# Designing an antibody against a ferredoxin subunit

The target was the ferredoxin subunit of a non-heme iron oxygenase, and the binder was an antibody Fv.

Target sequence: MAIAEHTIQFLCPTSEVTPDCPKRVELADHPPLAIFNLNGEFHVTDDTCTHGEASLCDGEIVGDVVECPFHQGAFDIRTGEAVGAPCVVNLKTYPVVIENGIVGIRLGQ

Starting design: VH: QVQLQQSGPELVKPGASVKMSCKASGYTVTYSMMGWVKQRTGQGLEWIGEISFRYDLAYYNEKFKDKATLTADKSSNTAYMQLSSLTSEDSAVYFCARFVMVGKKRRSYWGQGTTVTVSS VL: DIELTQSPASLSASVGETVTITCRASGNIRNKLAWYQQKQGKSPQLLVYKASNLADGVPSRFSGSGSGTQYSLKINSLQPEDFGSYYCQHPYKGPPWTFGGGTKLEIK

All structures and outcomes here were computed, and none was measured in an assay.

The site consisted mostly of target loops, notably Thr48 to Ser55 and Cys68 to Gln72, along with Pro31 and the acidic Asp46, Asp58, Glu60 and Glu67. Numbering is sequential along each chain, rather than following an antibody scheme. Binder residues are labelled heavy-chain or light-chain; unlabelled residues belong to the target.

## Trial 1: heavy-chain methionine 33 to tyrosine

Heavy-chain Met33 rested against His51. Replacing it with tyrosine was predicted to leave stability about the same, so the starting design stayed. The tyrosine lay along His51 to Glu53 and hydrogen-bonded to the target backbone from Cys49 to Gly52. Losses elsewhere, including the hydrogen bond from heavy-chain Glu50 to His51, may have offset these gains.

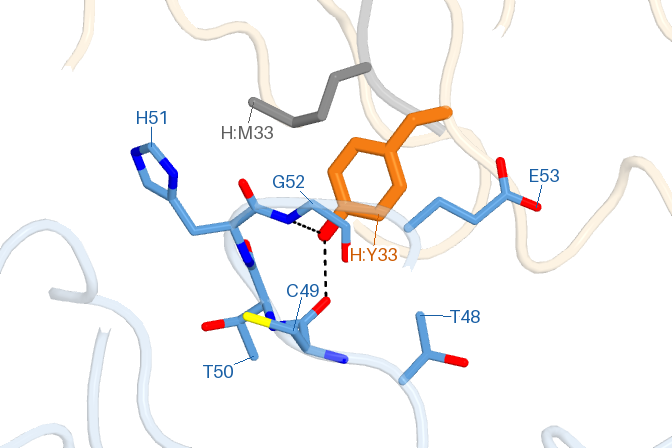
Heavy-chain methionine 33 to tyrosine beside Thr48 to Glu53, with the old side chain gray, the new one orange and target residues blue. Dashes in these pictures mark polar contacts in a single prediction; the description keeps to bonds found in a majority of the models.

## Trial 2: heavy-chain methionine 33 to tyrosine and phenylalanine 99 to isoleucine

Heavy-chain Met33 touched His51, and heavy-chain Phe99 lay against Phe70. Changing both was expected to hurt. The binder moved, and the isoleucine only grazed Glu53. Since the tyrosine alone had been neutral, losing the aromatic pairing with Phe70 was the likelier cause.

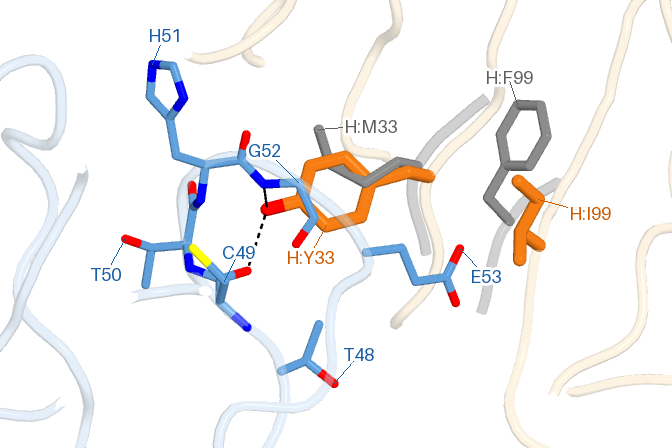
Heavy-chain methionine 33 to tyrosine and phenylalanine 99 to isoleucine near Thr48 to Glu53, with the old binder laid onto the new pose.

## Trial 3: heavy-chain arginine 54 to histidine and light-chain tryptophan 97 to tyrosine

Heavy-chain Arg54 formed a salt bridge with Asp46, while light-chain Trp97 touched His51, His71 and Pro86. The replacements were predicted to destabilize the complex. Histidine, shorter and usually uncharged, lost the salt bridge, and tyrosine kept both target histidines but missed Pro86. Either loss could have mattered.

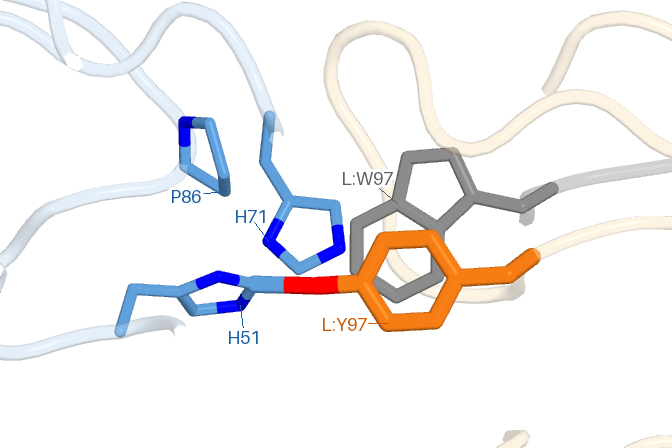
Light-chain tryptophan 97 to tyrosine, with His51, His71 and Pro86.

## Trial 4: heavy-chain tyrosine 55 to glutamate and light-chain arginine 30 to serine

Heavy-chain Tyr55 covered Thr50 and Val89, and light-chain Arg30 formed salt bridges with Glu60 and Glu67. This pair of changes was expected to hurt. The glutamate retained only Val89, and the serine made no lasting contact. Both made the binder more negative, which probably suited this acidic site poorly.

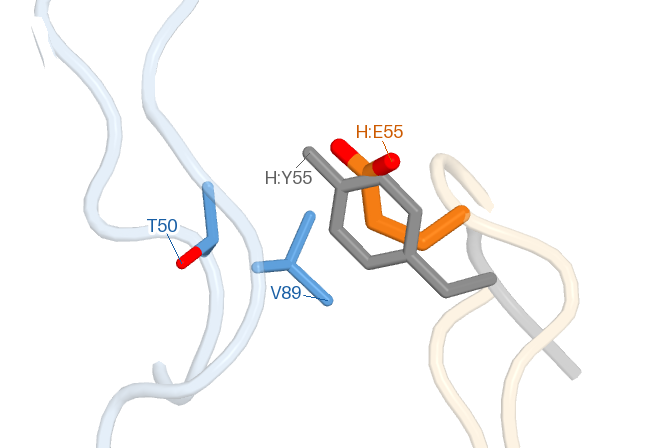
Heavy-chain tyrosine 55 to glutamate, with Thr50 and Val89.

## Trial 5: heavy-chain arginine 98 to valine and light-chain lysine 32 to phenylalanine

Heavy-chain Arg98 made a salt bridge with Glu53, and light-chain Lys32 touched Gln72. Together, the changes were predicted to destabilize the complex. The phenylalanine spread across Pro69 to Gln72, but the valine lost Glu53, and nearby heavy-chain residues let go of Glu53 and Phe70. Extra packing apparently could not repay those losses.

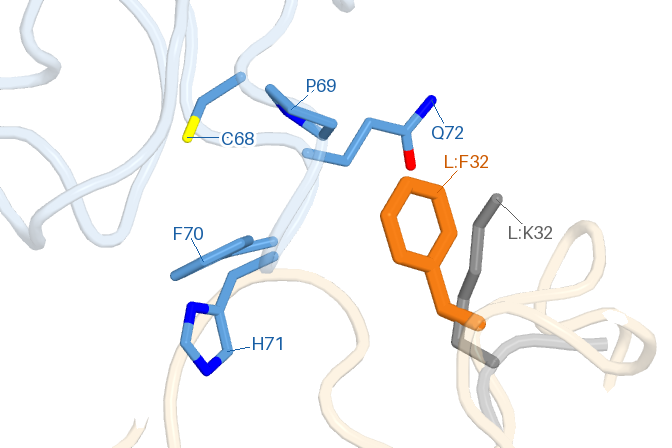
Light-chain lysine 32 to phenylalanine, with Cys68 to Gln72.

## Trial 6: heavy-chain leucine 57 to arginine and tyrosine 59 to glycine

Heavy-chain Leu57 brushed Val88 and Val89, while heavy-chain Tyr59 leaned on His51. These changes were expected to hurt greatly. No reliable binding arrangement emerged, so new contacts could not be read. Removing the ring from His51 or placing a charge beside the valines might have been responsible.

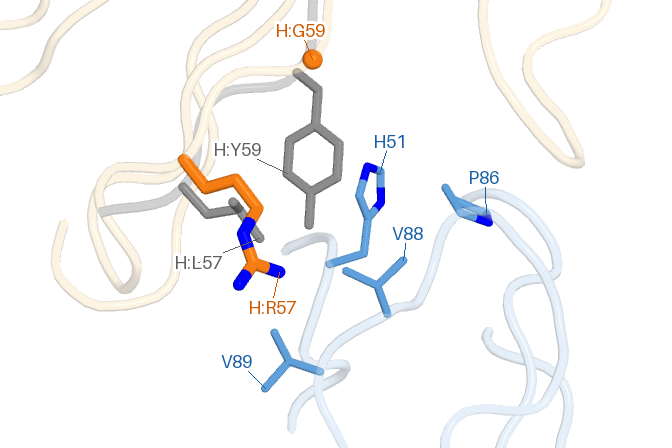
Heavy-chain tyrosine 59 to glycine and leucine 57 to arginine, with His51, Pro86, Val88 and Val89.

## Trial 7: heavy-chain methionine 33 to tyrosine and light-chain proline 95 to methionine

Heavy-chain Met33 touched His51, and light-chain Pro95 skimmed Pro86. The combination was predicted to stabilize the complex and became the best design so far. The binder repositioned, with the tyrosine lying along His51 to Glu53 and hydrogen-bonding to the backbone of Cys49 and Thr50. The new methionine had no steady target contact, so contacts did not explain the advantage over trial 1. Removing proline may have let the light-chain loop settle differently.

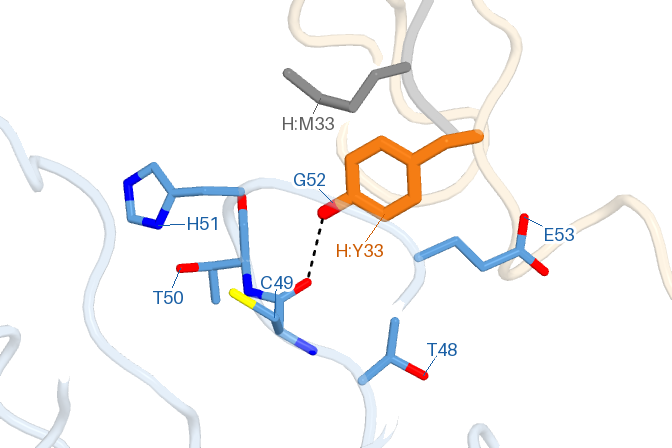
Heavy-chain methionine 33 to tyrosine, with Thr48 to Glu53.

## Trial 8: heavy-chain methionine 101 to phenylalanine and light-chain lysine 93 to glutamate

Heavy-chain Met101 sat against Ala54, Pro69 and Phe70, its backbone hydrogen-bonded to those of Glu53 and Ser55. Light-chain Lys93 now scarcely reached His71. The changes were expected to help, and both were carried forward. The phenylalanine preserved the methionine's contacts and added Asp58, while the glutamate touched Gln72. Fuller packing was a plausible reason, but neither change was tested alone.

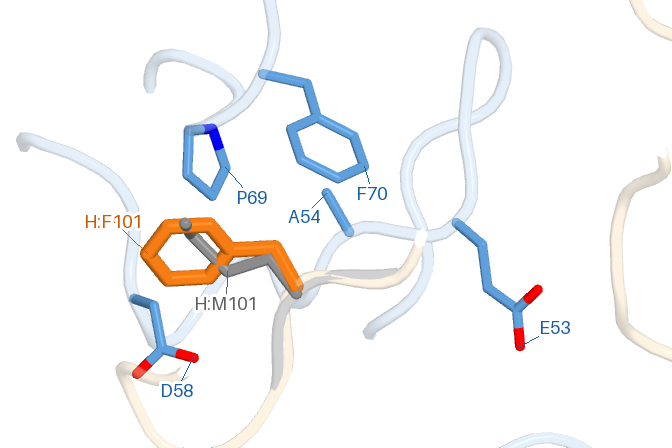
Heavy-chain methionine 101 to phenylalanine, with Glu53, Ala54, Asp58, Pro69 and Phe70.

## Trial 9: heavy-chain tyrosine 33 to methionine

Heavy-chain Tyr33 engaged the loop from Cys49 to Glu53 through packing and hydrogen bonds. Restoring methionine was predicted to destabilize the complex. It touched only His51 and Gly52, without hydrogen bonds. Tyrosine thus contributed in this background, probably by covering more of the loop, although it had been neutral in the starting design.

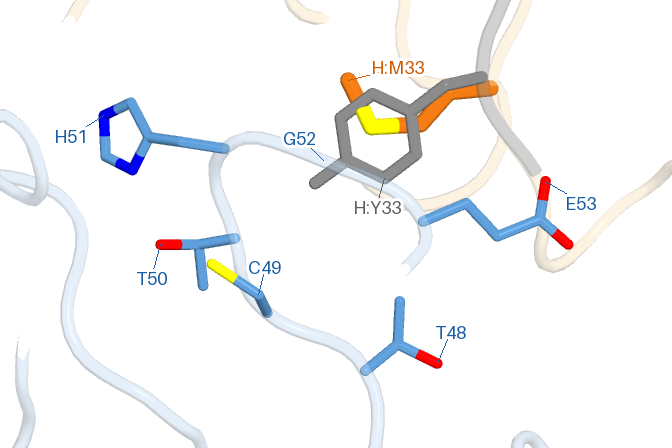
Heavy-chain tyrosine 33 to methionine, with Thr48 to Glu53.

## Trial 10: heavy-chain tyrosine 31 to glycine and tyrosine 59 to serine

Heavy-chain Tyr31 lay against His30 and Pro31. Heavy-chain Tyr59 touched His51 and hydrogen-bonded to the Thr50 backbone. Shrinking both was expected to hurt severely. The binder could not be placed with confidence, perhaps because two broad aromatic surfaces disappeared at once.

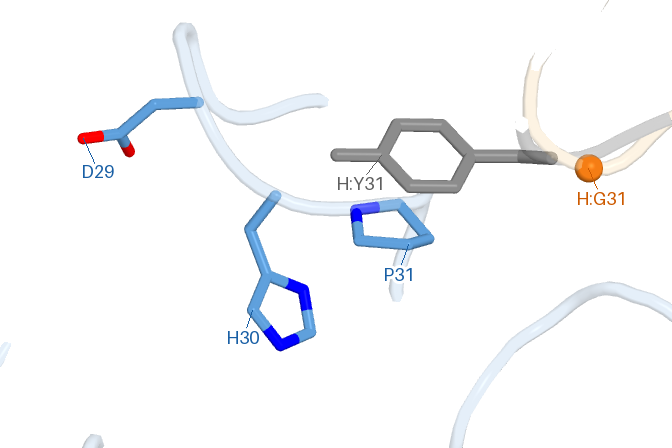
Heavy-chain tyrosine 31 to glycine, with Asp29, His30 and Pro31.

## Trial 11: heavy-chain tyrosine 33 to aspartate

Heavy-chain Tyr33 spanned Cys49 to Glu53. Aspartate in its place was expected to hurt. It hydrogen-bonded to the backbone of Gly52 and Glu53 but packed only against Gly52. Hydrogen bonds seemingly could not replace the ring, and a negative charge near Glu53 may have added a penalty.

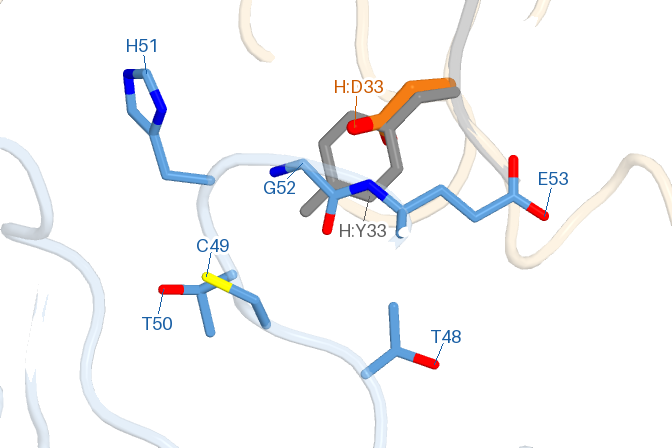
Heavy-chain tyrosine 33 to aspartate, with Thr48 to Glu53.

## Trial 12: heavy-chain tyrosine 55 to aspartate

Heavy-chain Tyr55 rested on Thr50. The change to aspartate was predicted to destabilize the complex. The shorter side chain held no steady contact. As with glutamate in trial 4, Thr50 lost its partner, and acidity near Asp46 may also have been unfavorable.

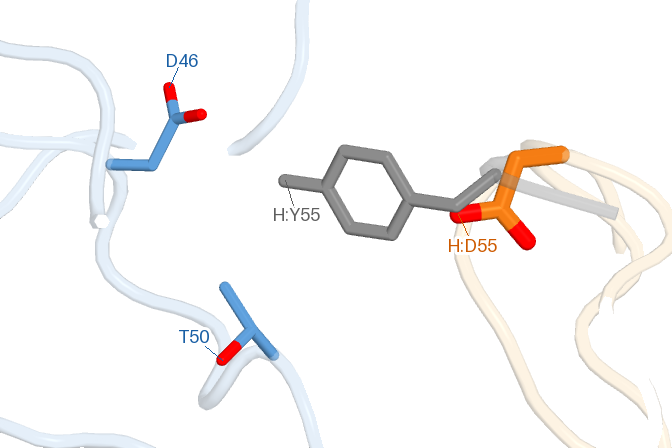
Heavy-chain tyrosine 55 to aspartate, with Asp46 and Thr50.

## Trial 13: heavy-chain tyrosine 55 to isoleucine and tyrosine 59 to glutamate

Heavy-chain Tyr55 and Tyr59 both met Thr50, and the latter also touched His51. Replacing them was predicted to destabilize the complex greatly. The modelled arrangement was too uncertain to interpret. Trials 6, 10 and 13 all removed heavy-chain Tyr59, suggesting that it was an anchor, although a second change accompanied it each time.

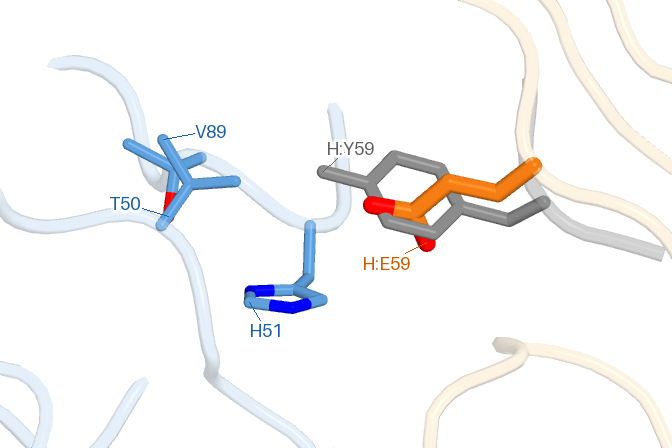
Heavy-chain tyrosine 59 to glutamate, with Thr50, His51 and Val89.

## Trial 14: heavy-chain glycine 103 to asparagine

Heavy-chain Gly103 hydrogen-bonded to Asp58 through its backbone. Asparagine here was expected to help, giving a new best design so far. It kept that bond and added no contact of its own, but heavy-chain Val102 gained Ser55 and heavy-chain Ser32 took over hydrogen bonding to Glu53 from heavy-chain Tyr33. The benefit may have been indirect, since asparagine leaves a loop less flexible than glycine does.

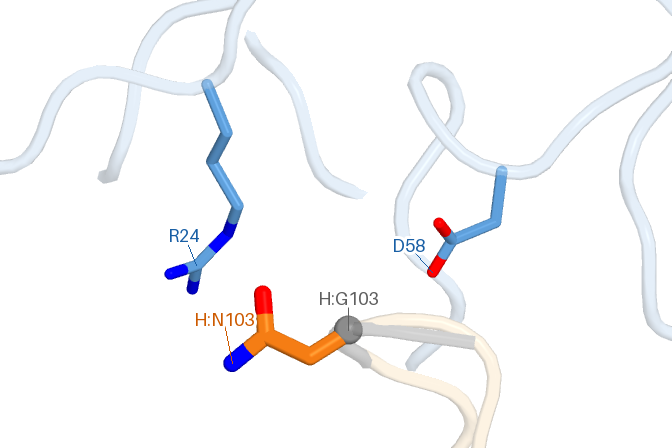
Heavy-chain glycine 103 to asparagine, with Arg24 and Asp58.

## Trial 15: heavy-chain tyrosine 31 to methionine and glutamate 50 to tyrosine

Heavy-chain Tyr31 touched His30 and Pro31 and hydrogen-bonded to the backbone of Asp29 and His30. Heavy-chain Glu50 only brushed His51 and Gly52. The two changes were expected to hurt. The methionine met Pro31 and Thr48 without hydrogen bonds, and the new tyrosine remained marginal. The lost bonds offered one possible explanation.

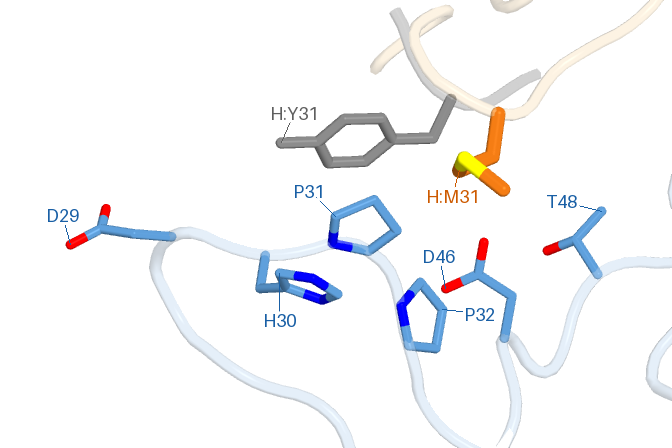
Heavy-chain tyrosine 31 to methionine, with Asp29 to Pro32, Asp46 and Thr48.

## Trial 16: heavy-chain tyrosine 33 to phenylalanine and phenylalanine 101 to isoleucine

Heavy-chain Tyr33 spanned Cys49 to Glu53, and heavy-chain Phe101 touched Ala54, Asp58, Pro69 and Phe70. Changing both was predicted to make little difference, and neither change was kept. The new phenylalanine covered Thr50 to Glu53 without hydrogen bonds, while isoleucine preserved its position's contacts. This suggested that the tyrosine's ring mattered more than its hydroxyl, and that heavy-chain position 101 need not be aromatic.

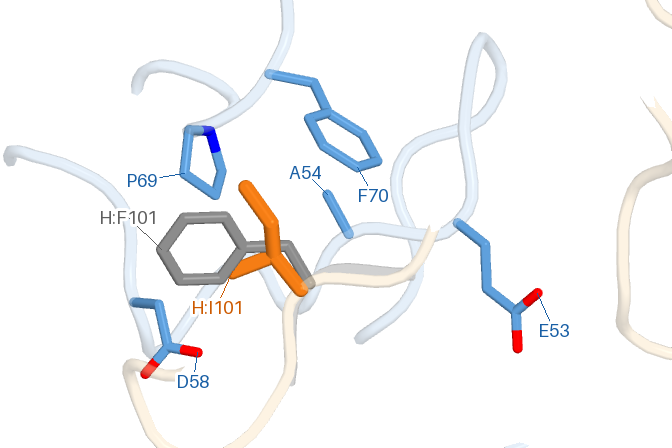
Heavy-chain phenylalanine 101 to isoleucine, with Glu53, Ala54, Asp58, Pro69 and Phe70.

## Trial 17: heavy-chain leucine 57 to methionine

Heavy-chain Leu57 made glancing contact with Val89. Methionine was expected neither to help nor to hurt, so leucine stayed. The new side chain sat more fully against Val89, but this contact was probably too peripheral to matter.

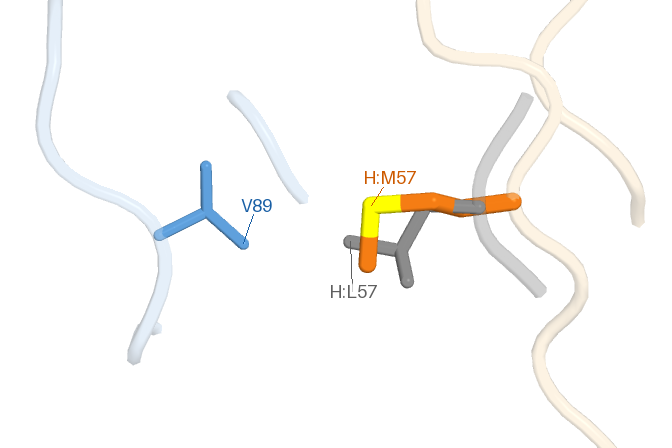
Heavy-chain leucine 57 to methionine, with Val89.

## The final design

The best design overall came from trial 14 and was predicted to form a far more stable complex than the start, with a confidently modelled interface. It carried heavy-chain Tyr33, Phe101 and Asn103, together with light-chain Glu93 and Met95.

Final design: VH: QVQLQQSGPELVKPGASVKMSCKASGYTVTYSYMGWVKQRTGQGLEWIGEISFRYDLAYYNEKFKDKATLTADKSSNTAYMQLSSLTSEDSAVYFCARFVFVNKKRRSYWGQGTTVTVSS VL: DIELTQSPASLSASVGETVTITCRASGNIRNKLAWYQQKQGKSPQLLVYKASNLADGVPSRFSGSGSGTQYSLKINSLQPEDFGSYYCQHPYEGMPWTFGGGTKLEIK

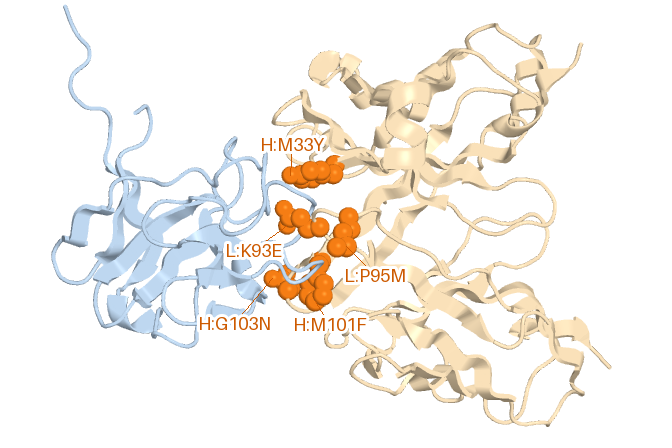
The whole final complex, with the target pale blue, the binder pale orange and side chains that differ from the start as orange spheres.

## What this target wants from a binder

The predictions favored aromatic rings around Thr50 to Glu53, supplied by heavy-chain positions 33, 55 and 59. Paired changes also supported keeping heavy-chain Tyr31 at Pro31 and heavy-chain Phe99 at Phe70. Heavy-chain position 101 suited a bulky hydrophobic side chain, with its backbone bonded to Glu53 and Ser55. Asparagine was preferred to glycine at heavy-chain position 103, and light-chain Met95 was favored in company with heavy-chain Tyr33.

Positive partners for the target's acids also appeared useful, though none was tested alone: heavy-chain Arg54 for Asp46, heavy-chain Arg98 for Glu53, and light-chain Arg30 and Lys32 for Glu67. The predictions argued against removing those charges and against trading the interface tyrosines for small or acidic residues, above all at heavy-chain position 59.